# Nanobody design against an ABC transporter ATP-binding protein

Target, ABC transporter ATP-binding protein: MPTSFLEIVELPDGRIELRRAEDEGSLVTLDFSEDAKAFLQGQHVEVAKAMLSVGVQMAGRLVEGELEKEEGPRVLH

Starting nanobody (both chains are numbered sequentially): EVQLQASGGGLVQAGGSLRLSCAASRSILDLLWMGWYRQAPGKQRELVASIDLFGITYYPDSVKGRFAISRDNAENTVYLQMNSLKPEDTAVYYCNTLDSDFRKFWGQGTQVTVSS

Predicted complex (target, then binder):
Amino acid sequence: MPTSFLEIVELPDGRIELRRAEDEGSLVTLDFSEDAKAFLQGQHVEVAKAMLSVGVQMAGRLVEGELEKEEGPRVLH
Amino acid sequence: EVQLQASGGGLVQAGGSLRLSCAASRSILDLLWMGWYRQAPGKQRELVASIDLFGITYYPDSVKGRFAISRDNAENTVYLQMNSLKPEDTAVYYCNTLDSDFRKFWGQGTQVTVSS
């Protein structure tokens, strides 16, 4: 079976992307300004991971309590 | 689609330990987040542990310091180590996941019963 895993990469233009390695499909893209990168002293990738982790934890928790109820009966046509 | 199989539940005395397992039907490296919930009779389901794709974990105060979530990528399995168990931890425990398409999948529950 083909395997796929998620990865976080810094693109040549400086954006940070969470993507599927084999599909190269983007899930989330973050674009830090040059001033933000300078303030963070090159730590913007670790900051991006932290931001993504908070969002993913919220999504895992909120979909469980709220969005699952609203998504269950809907079938898009 | 992700199928999850939870196991490891049982009867244990207060103060004891159990380890629950949640085996996934595909690589857990493809998943954004995995979590353990529990539900006791007459209560709302509550999250007791989670781990994200970066290995960052979360625990509510009710279990912090007693429960530990971990993962084994080679076995596609997530574990919940439960220590210092109390009768209040008695519940059906469920694992679930959030996949890369932001869809949730649930395993069947495993019963944990803590006797005094």
């Amino acid at each position: 079976m083909p395997t796929s895993f998620l990865e976080i990469v810094e693109l040549p233009d400086g954006r940070i992307e969470l993507r599927r390695a084999e599909d190269e499909g983007s899930l989330v893209t973050l674009d830090f300004s040059e001033d933000a990168k300078a303030f963070l002293q090159g730590q913007h990738v670790e900051v991006a991971k932290a931001m993504l982790s908070v969002g993913v934890q919220m999504a895992g928790r909120l979909v469980e309590g709220e969005l699952e109820k609203e998504e269950g009966p809907r079938v898009l046509h | 689609e992700v199928q999850l199989q939870a196991s490891g539940g049982g009867l244990v005395q207060a103060g004891g330990s159990l380890r629950l397992s949640c085996a996934a039907s595909r690589s857990i490296l493809d998943l954004l987040w995995m979590g353990w919930y529990r539900q006791a009779p007459g209560k709302q389901r509550e999250l007791v542990a989670s781990i994200d794709l970066f290995g960052i974990t979360y625990y509510p105060d009710s279990v912090k310091g007693r429960f530990a979530i971990s993962r084994d990528n080679a076995e596609n399995t997530v574990y919940l180590q439960m220590n210092s168990l109390k009768p209040e931890d008695t519940a059906v425990y469920y694992c679930n996941t959030l996949d890369s398409d932001f869809r949730k999948f649930w395993g069947q529950g495993t019963q944990v019963t803590v006797s005094s």

All structures and outcomes here are computed predictions, and none has been checked by experiment.

## 1. D52T, L98T, S100I

In the nanobody's CDR2, D52 hydrogen-bonds to target S53. In CDR3, L98 rests on target A59, while S100 touches target L6 and hydrogen-bonds to target R20.

Mutating all three is expected to hurt, so the starting nanobody remains the working design. The variant has no reliable placement on the target. Losing two polar partners and shrinking a hydrophobic one could each contribute.

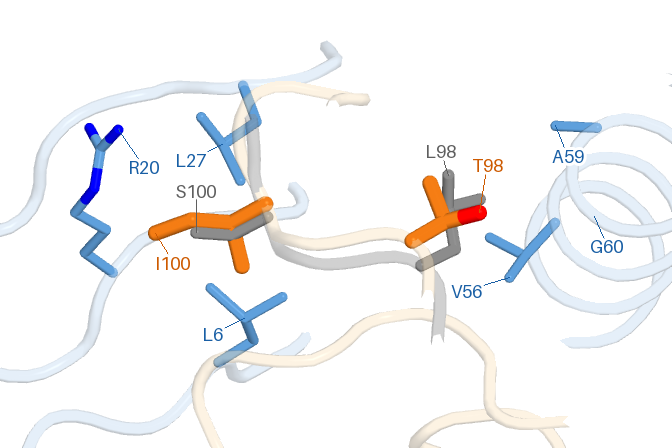
S100I and L98T near target L6, R20 and A59, with old side chains gray, new ones orange and target residues blue. Only one of the repeated predictions is pictured each time, with dashes for its possible hydrogen bonds; some don't hold up in repeat predictions, and the text doesn't count them.

## 2. D30T, D52L, D101E

Three binder aspartates change. D30 in CDR1 touches target S4 and bonds to the backbone of target F5, D52 bonds to target S53, and D101 in CDR3 forms a salt bridge with target R20.

The variant comes out behind in the prediction and is dropped. Its position is uncertain, but leucine cannot make the hydrogen bond of D52, and the longer glutamate may misplace its charge.

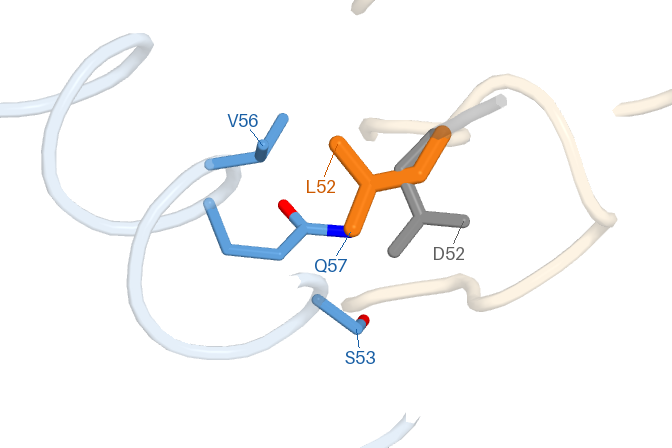
D52L, overlaid on the earlier design's pose, near target S53, V56 and Q57.

## 3. D52N, S100Y

The mutations replace D52, the partner of target S53, and S100, which sits against target L6 and R20.

This pair is expected to hurt and is not kept. No dependable pose emerges. Asparagine preserves the shape of aspartate, so the lost charge or the bulk of tyrosine may be responsible.

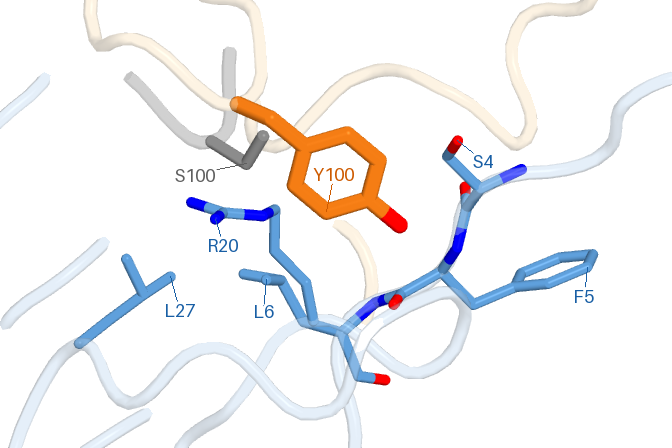
S100Y beside target L6, R20 and L27.

## 4. D30E, F54H

D30 contacts target S4 and F5. The ring of F54, in CDR2, lies against target K49, L52 and S53.

The prediction puts the variant behind, with no settled binding mode, and it is discarded. Histidine may be too polar for the surface phenylalanine covers, though the longer acid at position 30 could also matter.

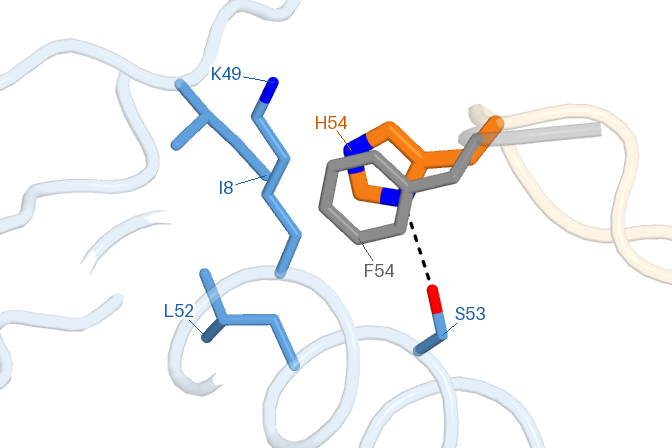
F54H among target I8, K49, L52 and S53.

## 5. L32H, L53H, Y58I

L32 in CDR1 and L53 in CDR2 both press on target L6 and V56, where a strand meets the helix. Y58 in CDR2 leans on target R61.

These mutations are expected to hurt, and the working design stands. The model cannot place the variant with confidence. Two polar rings are plausibly a poor match for this hydrophobic patch.

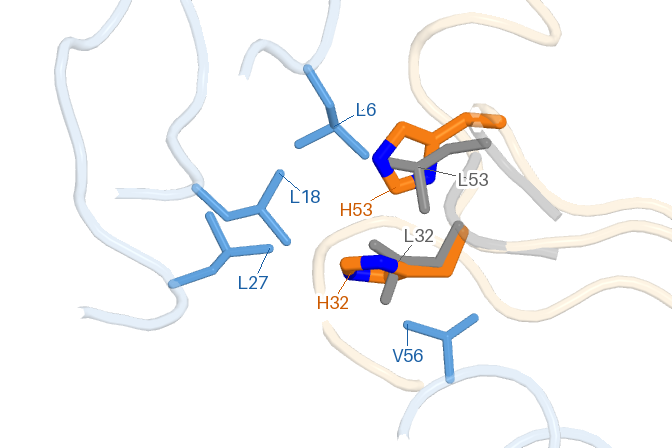
L32H and L53H, overlaid on the earlier design's pose, near target L6, L18, L27 and V56.

## 6. T57Y, K104F

T57 in CDR2 only grazes target Q57. K104 in CDR3 bonds to the backbone of target G60 and lies along target V63.

The prediction is essentially unchanged, and neither mutation is adopted. Binder Y57 stays peripheral, and F104 packs against target G60 and V63, perhaps offsetting the lost hydrogen bond. S100 also trades a hydrogen bond to target R20 for packing.

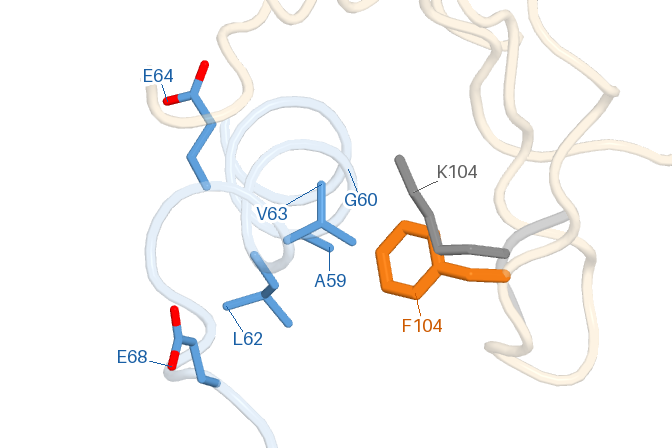
K104F near target G60, L62 and V63.

## 7. F54R, K104Q

F54 covers target K49, L52 and S53, and K104 reaches target G60 and V63.

The variant falls behind in the prediction and is set aside. Without a trustworthy pose the cause is open, but arginine would bring positive charge close to target K49 in place of a hydrophobic ring.

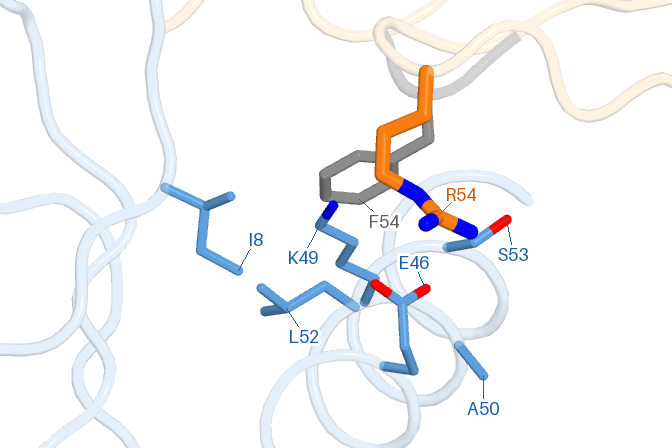
F54R, overlaid on the earlier design's pose, near target E46, K49, L52 and S53.

## 8. L29R, F102W

L29 in CDR1 rests on target F5 and pairs backbone to backbone with target L6. F102 in CDR3 hardly reaches target L27.

Together the mutations are expected to help, and both enter the working design. R29 keeps both leucine contacts, while W102 packs against target L27 and V28. S100 now leans on target R20, losing one hydrogen bond to it and its contact with target L6. The larger indole covering hydrophobic strand residues is a likely benefit, although neither mutation is tested alone.

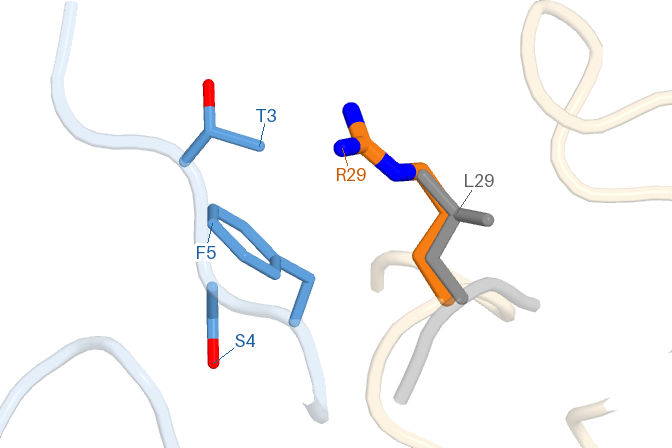
L29R beside target T3, S4 and F5.

## 9. S27E, D52K

S27 in CDR1 brushes target S4, and D52 hydrogen-bonds to target S53.

This variant comes out far behind in the prediction and is dropped. It has no convincing pose. Lysine reverses the charge at position 52 and adds length, which may disrupt the fit against the helix, but S27E could share the cost.

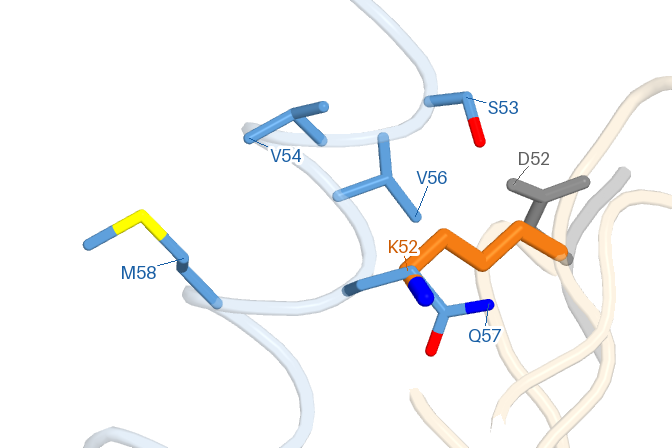
D52K, overlaid on the earlier design's pose, near target S53, V56 and Q57.

## 10. L32A, N96Q, S100D

L32 packs against target L6, L27 and V56. In CDR3, N96 skims target G60, and S100 lies on target R20 and bonds to it through the binder backbone.

The combination is expected to hurt badly, so none of it is kept. Its placement is unresolved. Alanine could leave a cavity between three hydrophobic target residues, though the mutations cannot be judged separately here.

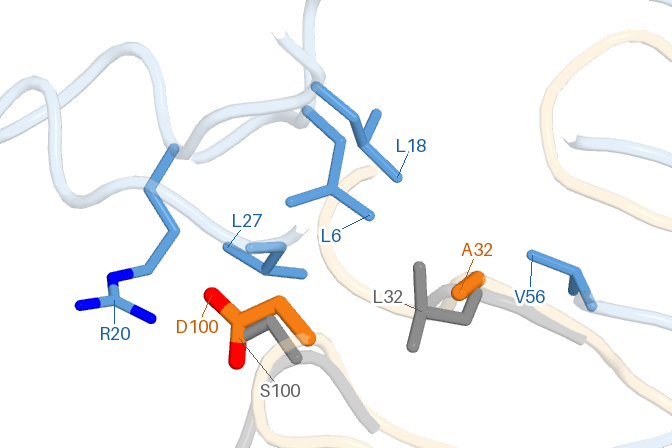
L32A and S100D, overlaid on the earlier design's pose, near target L6, R20, L27 and V56.

## 11. L31F, L53T, S100T

L31 in CDR1 has only a glancing contact with target L6. L53 fits against target L6, L18 and V56, and S100 against target R20.

The prediction places the variant behind, leaving the working design as it is. F31 remains marginal, and T53 keeps only target L6. T100 touches target L6, R20 and L27 but lacks the backbone hydrogen bond. That loss and the thinner hydrophobic cover at position 53 may outweigh the added packing.

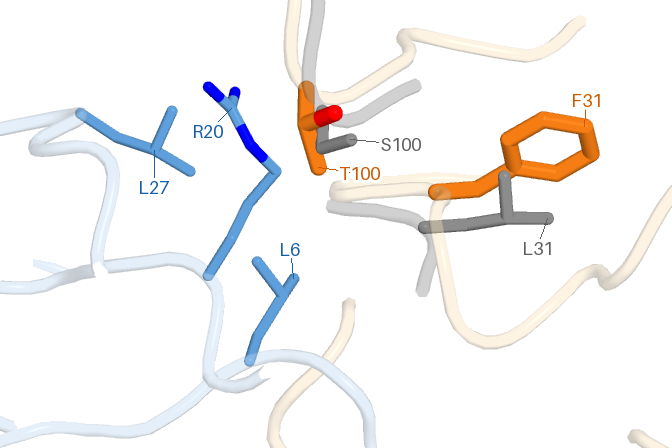
S100T and L31F with target L6, R20 and L27.

## 12. R29L, D30G, I51S

R29 lies on target F5 and pairs with the backbone of target L6. D30 touches and hydrogen-bonds to target S4, while I51 in CDR2 scarcely meets target Q57.

These changes are expected to hurt and are discarded. L29 retains target F5 but loses the backbone pairing, G30 bonds backbone to backbone with target S4, and S51 stays marginal. Leucine makes that pairing in the starting design, so a glycine-induced shift of the loop is a possible explanation.

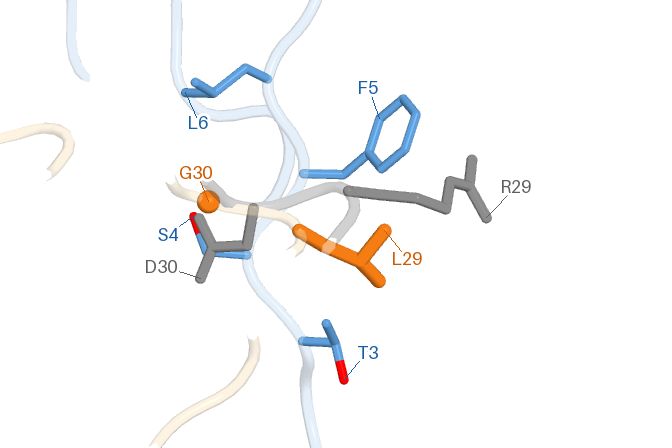
R29L and D30G along target T3, S4, F5 and L6.

## 13. L53A, N96Q

L53 contacts target L6, L18 and V56, whereas N96 is barely within reach of target G60.

The pair comes out behind in the prediction and is not carried forward. A53 only brushes target T3, S4 and L6, and Q96 gains nothing. F54 picks up target L18 but leaves target K49. As with threonine, a smaller side chain at position 53 probably underfills the hydrophobic patch.

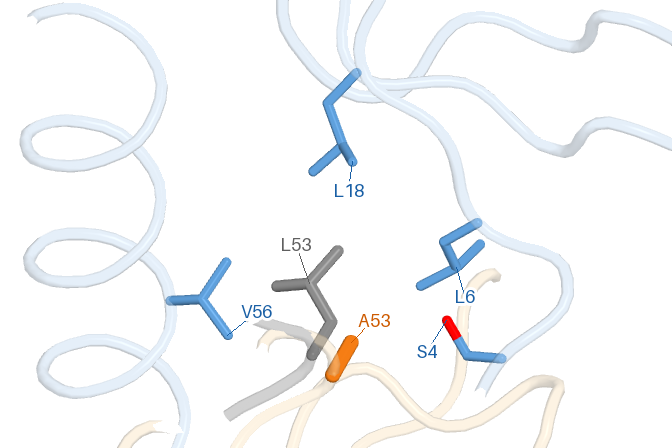
L53A near target S4, L6, L18 and V56.

## 14. S27G, F54D, Y58D

S27 grazes target S4, and Y58 now only grazes target Q57 and R61. F54 packs against target I8, K49, L52 and S53.

The set is expected to hurt, and the working design is retained. G27 has no stable contact, and D54 keeps just a trace of target I8. D58 gains a salt bridge with target R61, but R29 ends up near the like-charged target R20. The new bridge apparently cannot make up for this and the lost ring packing.

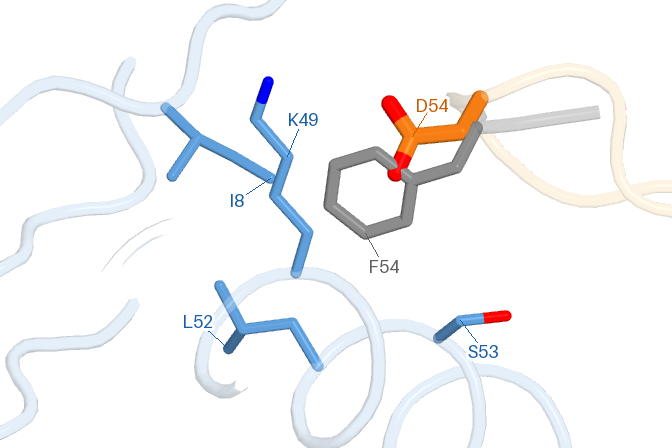
F54D near target I8, K49, L52 and S53.

## 15. L31F, W33L, Y58S

W33 in CDR1 spans target V56, Q57, G60 and R61 and hydrogen-bonds to target Q57. L31 lightly touches target L6, and Y58 skims target Q57 and R61.

The variant comes out level in the prediction and is not adopted. L33 covers only target V56 and Q57, and F31 and S58 contribute little contact. D52 takes over a hydrogen bond to target Q57 from S50. The large ring at position 33 appears dispensable.

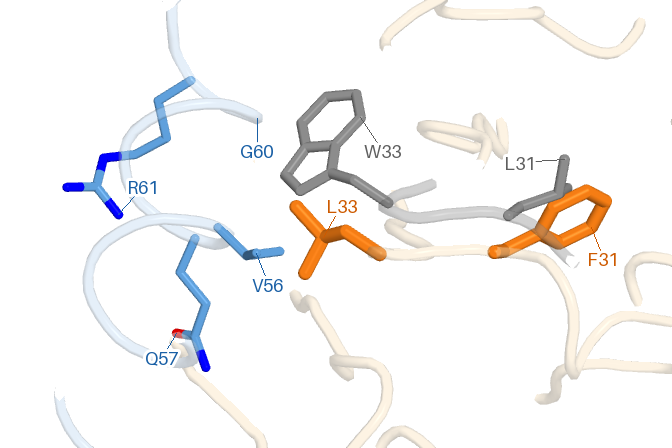
W33L and L31F, with target V56, Q57, G60 and R61.

## 16. I56V, T57S

Two CDR2 residues each lose a methyl group. I56 bonds through its backbone to target Q57, which T57 barely meets.

The trimmed variant comes out ahead in the prediction and becomes the working design. Both positions keep their contacts, and D52 gains a hydrogen bond to target Q57. The smaller side chains may let the loop settle better against the helix.

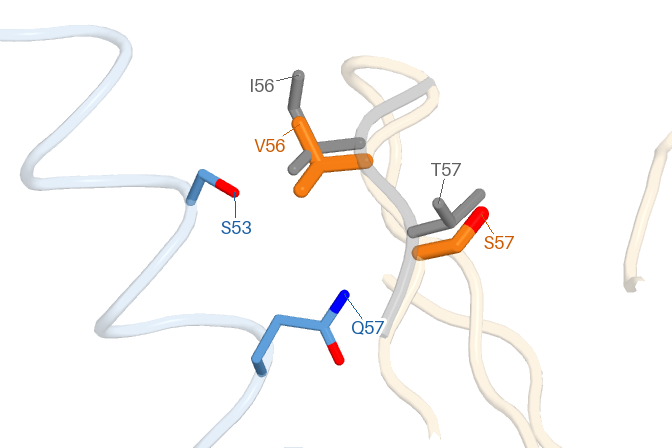
I56V and T57S near target S53 and Q57.

## 17. D30S, S100D

D30 touches and hydrogen-bonds to target S4. S100 rests on target R20 and bonds to it through the binder backbone.

This pair is expected to help and is carried forward. S30 lightly touches target T3 through L6. D100 keeps the backbone bond, packs against target L6 and R20, and adds a salt bridge to that arginine, which is the likeliest source of the gain. S100D also appears in step 10, suggesting that the loss there stems from its companion mutations.

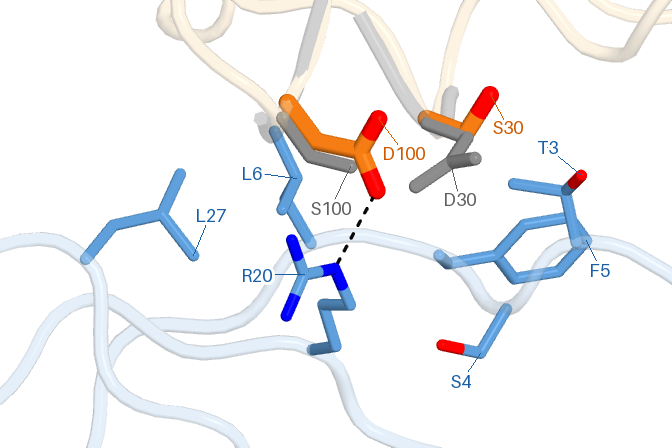
S100D and D30S with target S4, F5, L6 and R20.

## 18. W33V, F54I, G55D

W33 covers target V56, Q57 and G60 and bonds to target Q57. F54 lies on target K49, L52 and S53, while G55 in CDR2 has no steady partner.

The prediction puts this variant ahead, and it becomes the working design. V33 only skims the helix, I54 keeps target K49 and S53, and D55 still has no lasting contact. L53 leaves target V56, and K104 gains a bond to the backbone of target L62. These mostly reduced contacts do not readily explain the gain.

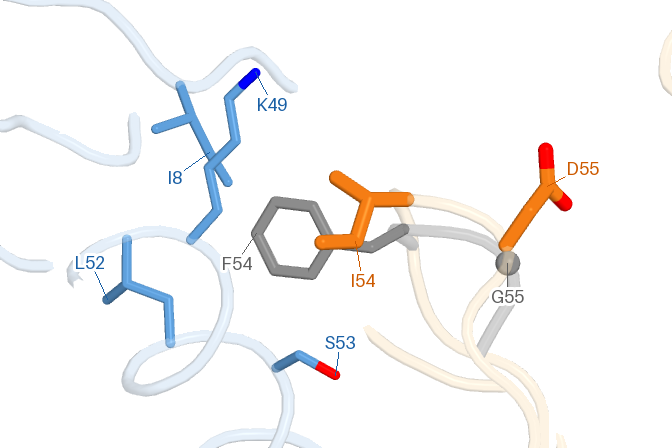
F54I and G55D near target I8, K49, L52 and S53.

## What the predictions favor for this target

The best design is that of step 18, carrying L29R, D30S, W33V, F54I, G55D, I56V, T57S, S100D and F102W. It comes out far ahead of the start in the prediction, with a confidently modelled interface.

Final sequence: EVQLQASGGGLVQAGGSLRLSCAASRSIRSLLVMGWYRQAPGKQRELVASIDLIDVSYYPDSVKGRFAISRDNAENTVYLQMNSLKPEDTAVYYCNTLDDDWRKFWGQGTQVTVSS

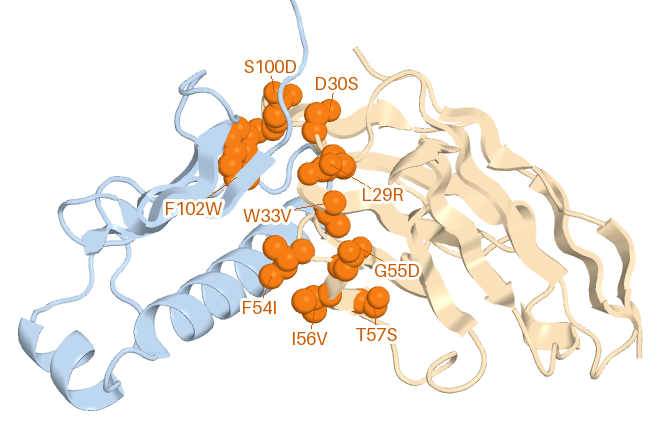
The final complex, with the target pale blue, the binder pale orange and side chains that differ from the start as orange spheres.

On the target's strands, the predictions favor hydrophobic cover and complementary charge. Binder L32 packs against target L6 and L27 as well as the helix's V56, L53 against target I8, and W102 against target L27 and V28. D100 and D101 both form salt bridges with target R20, and R29 pairs with the backbone of target L6.

Along the helix, they favor short polar groups beside a hydrophobic one. D52 hydrogen-bonds to target S53 and Q57, S50 and the binder's V56 backbone also engage target Q57, and I54 rests on target K49 and S53. Y37 and K104 bond to the backbone of target G60. Position 33 does not appear to need an aromatic ring.

The changes to avoid are replacing D52, shrinking L32 or L53 or making them polar, and placing polar or charged side chains at position 54. Every such variant comes out behind in the prediction, although each also carries other mutations.